# Interface variants of a nanobody modelled against human BTBD19

The starting design was a 120-residue nanobody (VHH), modelled with all three CDR loops and part of its framework against human BTB/POZ domain-containing protein 19 (BTBD19).

Target sequence: MEPLGLVVHGKAEPFSAALRSLVNNPRYSDVCFVVGQERQEVFAHRCLLACRCNFFQRLLGTEPGPGVPSPVVLSTVPTEAFLAVLEFLYTNSVKLYRHSVLEVLTAAVEYGLEELRELCLQFVVKVLDVDLVCEALQVAVTFGLGQLQERCVAFIEAHSQEALRTRGFLELSAAALLPLLRSDKLCVDEAELVRAARSWARVGAAVLERPVAEVAAPVVKELRLALLAPAELSALEEQNRQEPLIPVEQIVEAWKCHALRRGDEARGAPCRRRRGTLPREHHRFLDLSFK

Starting binder sequence: EVQLVESGGGLVQAGGSLRLFCAASGFTVSDNYMAWLRQAPGKRREWVALIHHGVSTDYADSVKDRFTISRDNAKNTVSLQMNSLKPEDTAIYFCAKRGYFSRWGKYDHWGQGTQVTVSS

Folding the sequences together gives this model.
């Protein structure tokens, strides 16, 4: 008669609680991190980190050095996000919060924690709102998270006027702003979009200490100036004289569309309406026709 | 010049309430992410509450359902209503704003703080 083995399981919560008690606990710790701009000391346990995470396995090696170990500096991750990563590595679970999930997601991507990354992505999508969406879009573009990027763009398309007024919008990189400016589905008129682009460029210019026009250069071609009425183009020229944003050549091309009473599809989408484009009389001349 | 001035702290019995105020100058609170943090003696500064540009708010688990962050755009102030106070809430409370291009946990301006003491 062959003996049968049986896998038996203890209760999961007391096991997880015991391991959670070791998070940032100097007891039995063998590594100290200095985390974030506050340079917060965080104590950790190499065996748990290395067995759960290849990034930490490579960072820490297999043996502590002789003598007093030197702290490991992690200057870019906030302490709360790093502690969330540790909790996940120690217990295979973590509570996610709306205020910090993008930082936890960033850490998960950087440390190669695929399961935590996917859990963070699911949480971001669940809690996405007008106040979070632009920051989420920026993270998605930075790390090539295509599904999150698509969800963020769709959300902004549905809530365009509110999203364009957020501080998160003003903080987008040019690379993150481009998918929005290329969208025919934005529910915002082109005159408002030009104003939003100027506000965006002003913030970037102030922070980078560069001219507004230089900050705006990567994105301004996506503005569809042919959709503006002549009075609006004239006002834009006056604003551009005072604070250059758009190359004069682009404004000239929009005037040419008015003068010739047709669009120029050879230059991309300079006359294609968006969902939110308000009607103007000259728009009837922008559609291409063989007649 | 950006300034943040906290007020409303004091001594209160456990179970009591306090309302903290943060008067802001040099910027508009409704255009910024505003937070309350606290630091108990011998402990690290911890996040308490956040109010986003819109109407969204977030709270630390230790204060959820007891504390409420709000702002008054006309007065350019942020407040923290603290109910059902516990001795563990004893700390210096700081008002903070996030800087442009900052991530969570990075604040570019802080107030001097206001002391809250909860006696048992």
């Amino acid at each position: 008669m062959e003996p049968l083995g049986l896998v038996v399981h203890g209760k999961a919560e007391p096991f997880s609680a015991a391991l959670r008690s070791l998070v940032n606990n100097p007891r039995y710790s063998d590594v100290c991190f200095v985390v974030g701009q506050e340079r917060q000391e965080v104590f950790a346990h190499r065996c748990l980190l290395a067995c759960r995470c290849n990034f930490f396995q490579r960072l820490l090696g297999t043996e502590p050095g002789p003598g007093v170990p030197s702290p490991v500096v992690l200057s870019t991750v906030p302490t709360e996000a790093f502690l969330a990563v540790l909790e996940f590595l120690y217990t295979n679970s973590v509570k996610l919060y709306r205020h910090s999930v993008l930082e936890v997601l960033t850490a998960a991507v950087e440390y190669g924690l695929e399961e935590l990354r996917e859990l963070c992505l699911q949480f971001v999508v669940k809690v996405l709102d007008v106040d979070l969406v632009c920051e989420a879009l920026q993270v998605a573009v930075t790390f090539g998270l295509g599904q999150l990027q698509e969800r963020c763009v769709a959300f902004i398309e549905a809530h365009s006027q509110e999203a364009l007024r957020t501080r998160g919008f003003l903080e987008l990189s040019a690379a993150a702003l481009l998918p929005l400016l290329r969208s025919d589905k934005l529910c915002v008129d082109e005159a408002e979009l030009v104003r939003a682009a100027r506000s965006w460029a002003r913030v970037g210019a102030a922070v980078l200490e560069r001219p507004v026009a230089e900050v705006a250069a990567p994105v301004v071609k996506e503005l569809r100036l042919a959709l503006l009425a002549p009075a609006e183009l004239s006002a834009l020229e006056e604003q551009n004289r005072q604070e250059p944003l758009i190359p004069v050549e682009q404004i000239v091309e929009a005037w040419k569309c008015h003068a010739l009473r047709r669009g120029d599809e050879a230059r991309g989408a300079p006359c294609r309406r968006r969902r939110g484009t308000l009607p103007r009389e000259h728009h009837r001349f922008l559609d291409l026709s063989f007649k | 010049e950006v300034q943040l001035v906290e007020s409303g702290g004091g001594l209160v019995q456990a179970g009591g309430s306090l309302r903290l105020f943060c008067a802001a100058s040099g910027f508009t609170v409704s255009d910024n992410y505003m937070a309350w943090l606290r630091q108990a003696p011998g402990k690290r500064r911890e996040w308490v509450a956040l109010i986003h540009h819109g109407v969204s708010t977030d709270y630390a688990d230790s204060v959820k359902d007891r504390f409420t962050i709000s702002r008054d755009n006309a007065k350019n102030t942020v407040s923290l209503q603290m109910n059902s106070l516990k001795p563990e809430d004893t700390a210096i409370y700081f008002c903070a704003k996030r800087g442009y291009f900052s991530r969570w946990g990075k604040y570019d301006h802080w107030g001097q703080g206001t002391q809250v003491t909860v006696s048992s």

All structures and outcomes described here came from computation, not measurement. Numbering runs sequentially along each chain and follows no antibody scheme.

In CDR3, binder Y100 and F101 lay across a helical patch formed by target R167, E171, V203 and V207. Binder R98 and R103 formed salt bridges with target E135 and E103, respectively, and binder W104 rested among target P78, E80 and H99. CDR1 met target R167, while CDR2 faced the target loops carrying R98, H99, D129 and D131. The framework reached target Q40, K95, Y97 and H99. Each variant was compared with the baseline, meaning the best design up to that point.

## 1. V55G

The CDR2 mutation V55G was predicted to stabilize the complex. Valine and glycine both only grazed target D131. Neighbouring binder S56 gained a hydrogen bond to target R98, while giving up one to target D129 and its packing against target D131. Glycine allows backbone angles that valine disfavours, so the benefit may have come from a more relaxed loop. G55 entered the baseline.

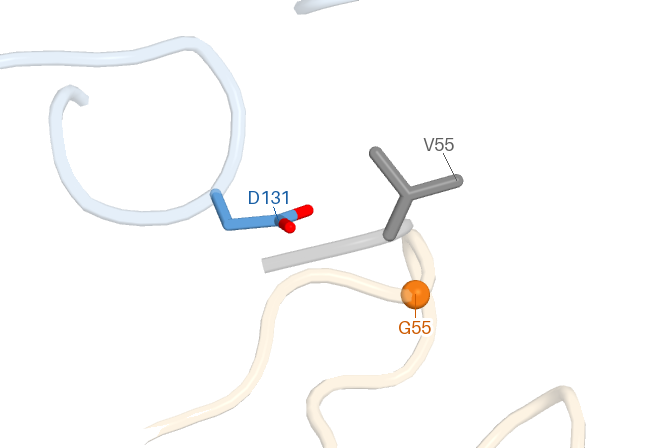
V55G beside target D131, with the old side chain in gray, the new residue in orange and the target in blue. In every panel, a dashed line is a polar contact in that particular model; some don't hold up in repeat predictions, and the text doesn't count them.

## 2. K106S

Predicted stability was essentially unchanged by K106S in CDR3. The lysine had leaned against target Q37, whereas serine hydrogen-bonded to it, as did the backbone of binder Y107. Losses elsewhere, including the bond from binder W104 to the backbone of target H99, may have offset these gains. The baseline kept K106.

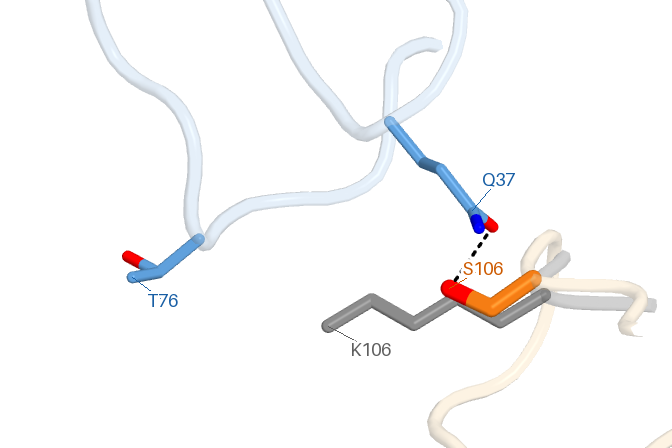
K106S with target Q37 and T76.

## 3. F101N

F101N, also in CDR3, was predicted to destabilize the complex severely. Phenylalanine had covered target E171, V203 and V207, and its backbone had hydrogen-bonded to E171. The variant could not be placed reliably, leaving its contacts unknown. A small polar amide was probably a poor substitute for a ring lying over nonpolar valines, and F101 was retained.

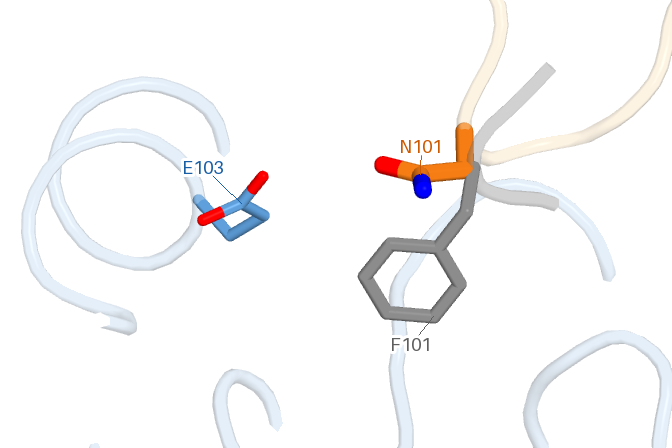
F101N with target E103, the old binder superimposed on the new pose.

## 4. K106N

The CDR3 variant K106N was predicted to be about as stable in the complex as the baseline. Asparagine rested against target Q37 as lysine had, and the backbone of binder Y107 gained a hydrogen bond to that glutamine. Binder R98, however, came close to the likewise positive target R167, possibly cancelling the benefit. The mutation was not kept.

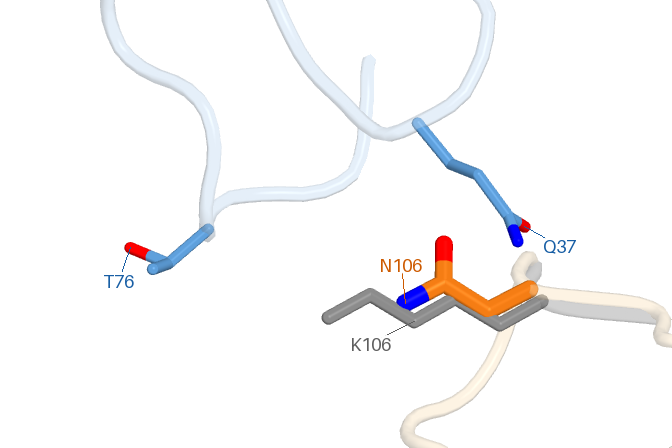
K106N near target Q37 and T76.

## 5. K106T

Threonine at the same position, K106T, was predicted to stabilize the complex. Contact with target Q37 persisted, and binder R103 now lay against target P78. Because serine and asparagine had been neutral, removing the positive charge was unlikely to be the whole explanation. The β-branched threonine may have shaped CDR3 favourably, although the contacts did not establish this. T106 was carried forward.

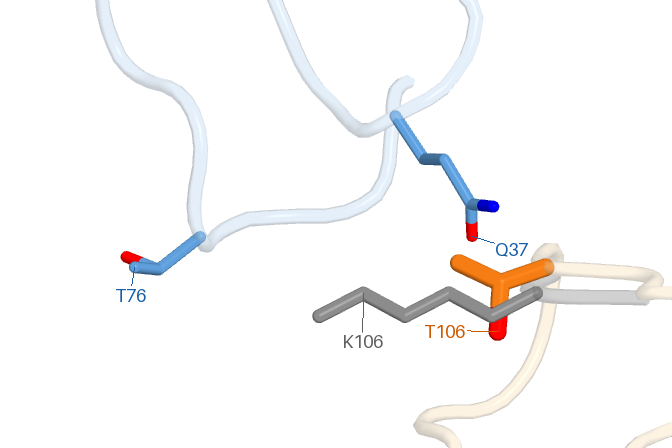
K106T alongside target Q37 and T76.

## 6. H52F

In CDR2, H52F had a destabilizing predicted effect. Phenylalanine kept the histidine's packing against target R98 and D131 but could not reproduce its hydrogen bond to that arginine. Binder D58 also lost its salt bridge to target R98. New hydrogen bonds from the binder T57 backbone to target R98, and from binder D58 to target H99, apparently did not compensate. A wholly nonpolar ring may have been a poor match for this charged site, and the baseline was unchanged.

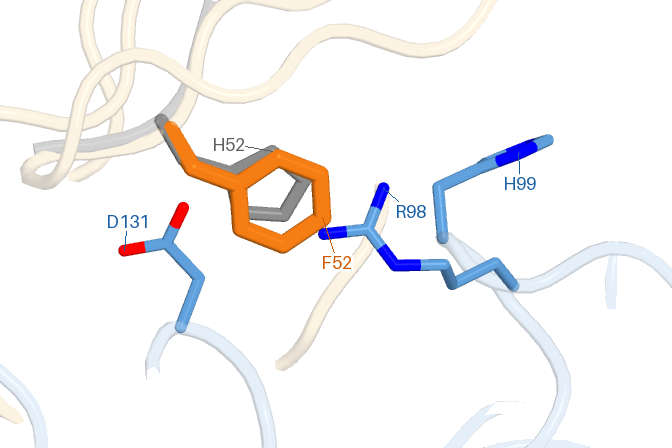
H52F with target R98, H99 and D131.

## 7. Y100R

A large predicted destabilization followed the CDR3 mutation Y100R. Tyrosine had spanned target R167, E171 and V203, and no dependable binding geometry emerged with arginine. Although arginine could in principle pair with target E171, it plausibly removed a useful flat surface and brought positive charge too near target R167. Y100 stayed in place.

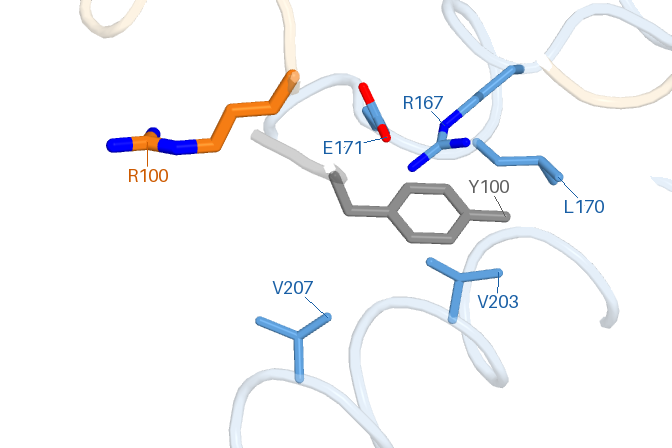
Y100R among target R167, L170, E171, V203 and V207.

## 8. H52L

Introducing leucine into CDR2 with H52L was predicted to destabilize the complex strongly. Histidine had touched target R98 and D131 and hydrogen-bonded to the former, but the variant's placement was too uncertain to assign contacts. Leucine lacks both a polar group and a flat ring, which may explain why it fared worse than phenylalanine. The variant was set aside.

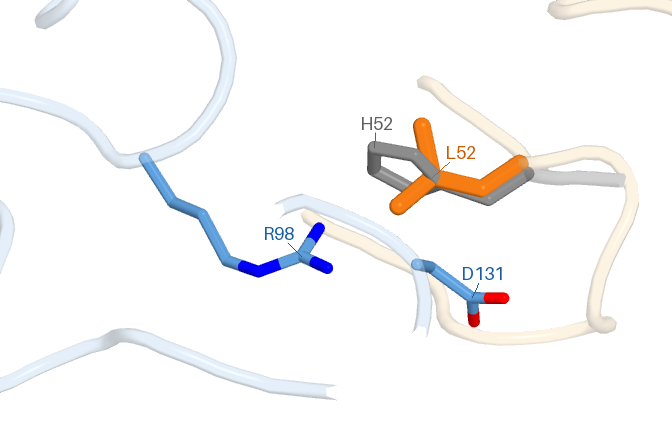
H52L beside target R98 and D131.

## 9. H52Y

With H52Y, the prediction was a more stable complex. Tyrosine lay against target R98 and D131 without the histidine's hydrogen bond, while the backbone of binder T57 bonded to target R98. Phenylalanine had produced these features too, so they could not alone explain the gain. Unlike that variant, this one preserved the salt bridge between binder D58 and target R98. The hydroxyl may have made the ring more compatible with its charged surroundings, though it showed no bond of its own to the target. Y52 joined the baseline.

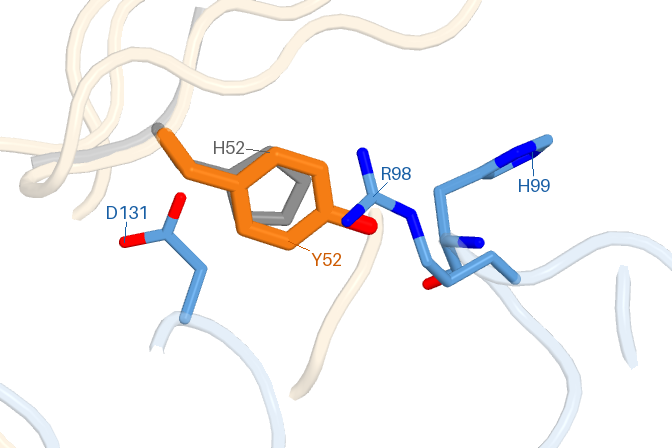
H52Y with target R98, H99 and D131.

## 10. D31W

The CDR1 mutation D31W was predicted to destabilize the complex. Aspartate had scarcely reached target R167, whereas tryptophan lay against target R167 and L170 and made a backbone hydrogen bond to the arginine. Further contacts appeared elsewhere, but binder F101 lost its packing with target V203, as did binder D58 with target H99. The bulky indole may have gained its contacts at the expense of more valuable ones. D31 was retained.

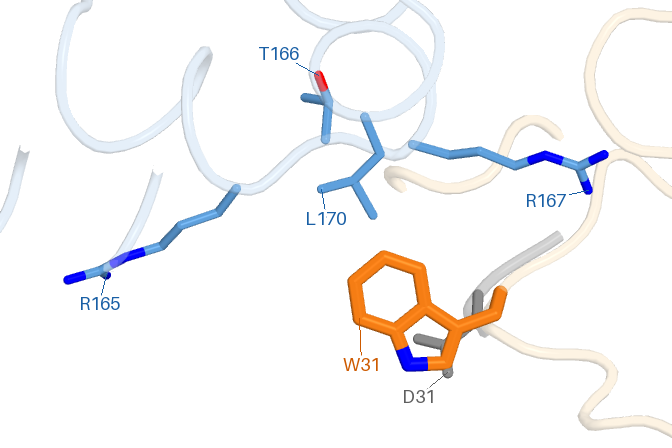
D31W near target R165, T166, R167 and L170.

## 11. H53I

Modelling indicated that H53I in CDR2 greatly destabilized the complex. Histidine had rested against target T166 and R167, and isoleucine kept only the latter contact. Despite some gains elsewhere, the backbone hydrogen bonds from binder S56 to target D131 and from binder T57 to target R98 disappeared, along with the packing of binder Y33 against target R167. A branched, nonpolar side chain may have distorted the loop. The mutation was dropped.

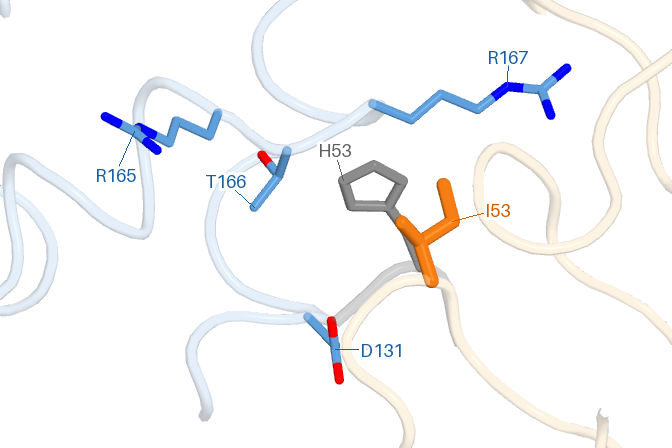
H53I with target D131, R165, T166 and R167.

## 12. H53G

Removing the same side chain with H53G made no appreciable difference to predicted stability. Glycine gave up the contacts with target T166 and R167 and only brushed target D131. Binder Y33 and D58 lost some packing, while binder Y100 reached target V207 and binder W104 reached target L102 and L132. The histidine ring therefore seemed dispensable, but the baseline remained as it was.

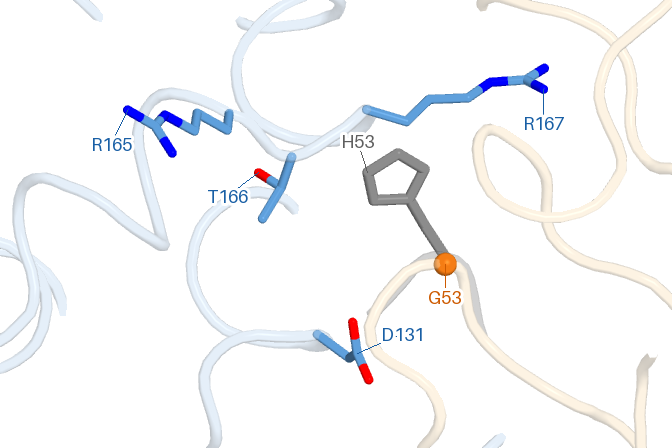
H53G beside target D131, R165, T166 and R167.

## 13. H53S

H53S was predicted to stabilize the complex substantially. In place of the histidine's packing against target T166 and R167, serine hydrogen-bonded to the R167 backbone. The backbone of binder G55 gained a bond to target D131, and binder W104 gained contact with target P78 and a hydrogen bond to target E80. Given the neutral glycine and strongly unfavourable isoleucine, the position appeared to reward small size combined with a hydrogen-bonding group. S53 was adopted.

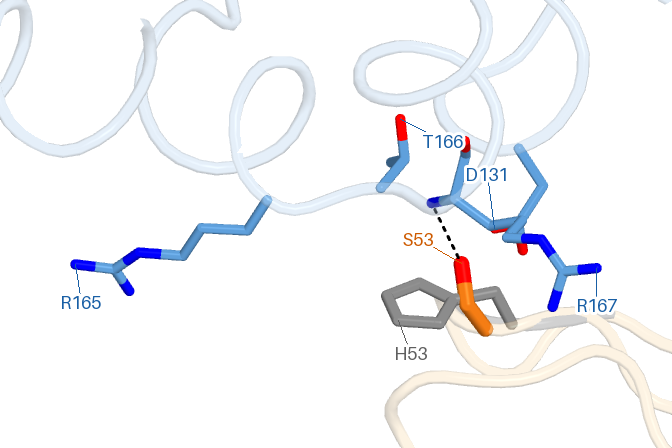
H53S near target D131, R165, T166 and R167.

## 14. Y52Q

Exchanging the CDR2 tyrosine for glutamine, Y52Q, was predicted to destabilize the complex. Glutamine hydrogen-bonded to target R98 and the backbone of target D131. It still lay against that aspartate but lost the ring's packing against the arginine. Binder S56 gained contacts, whereas binder Y33 lost interactions with target E135 and R167, and binder R44 with target Q40. Added hydrogen bonds apparently could not replace the aromatic surface, and Y52 was kept.

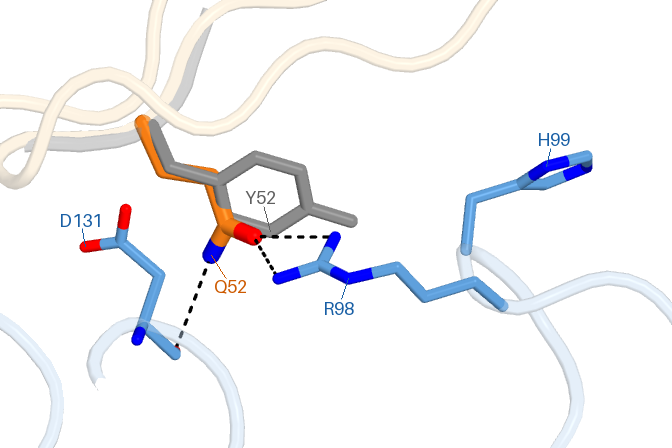
Y52Q with target R98, H99 and D131.

## Final design and interface preferences

The best design was variant 13, which combined V55G, K106T, H52Y and H53S. Its interface was modelled with confidence, and its complex was predicted to be far more stable than that of the starting design.

Final binder sequence: EVQLVESGGGLVQAGGSLRLFCAASGFTVSDNYMAWLRQAPGKRREWVALIYSGGSTDYADSVKDRFTISRDNAKNTVSLQMNSLKPEDTAIYFCAKRGYFSRWGTYDHWGQGTQVTVSS

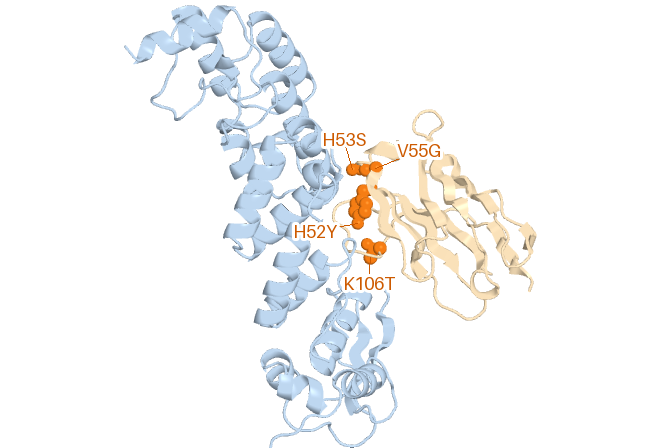
The whole final complex, with the target in pale blue, the binder in pale orange and the side chains that differ from the start as orange spheres.

In CDR3, the predictions favoured aromatic residues at binder positions 100 and 101, covering target R167, E171, V203 and V207, and threonine at position 106 beside target Q37. In CDR2, they favoured tyrosine at 52 against target R98 and D131, serine at 53 to bond with the target R167 backbone, and glycine at 55. Binder W104 and the salt bridges from binder D58, D61, R98 and R103 to target R98, K95, E135 and E103, respectively, also belonged to the final interface, although these positions were never varied.

The predictions argued against replacing binder Y100 with a positive residue or F101 with a small polar one. They also disfavoured a wholly nonpolar or non-aromatic side chain at binder position 52, a branched hydrophobe at 53 and a bulky ring at 31. Overall, they favoured a binder that kept aromatic cover over the target's helical patch and offered its charged loops a polar ring flanked by small residues and backbone hydrogen bonds.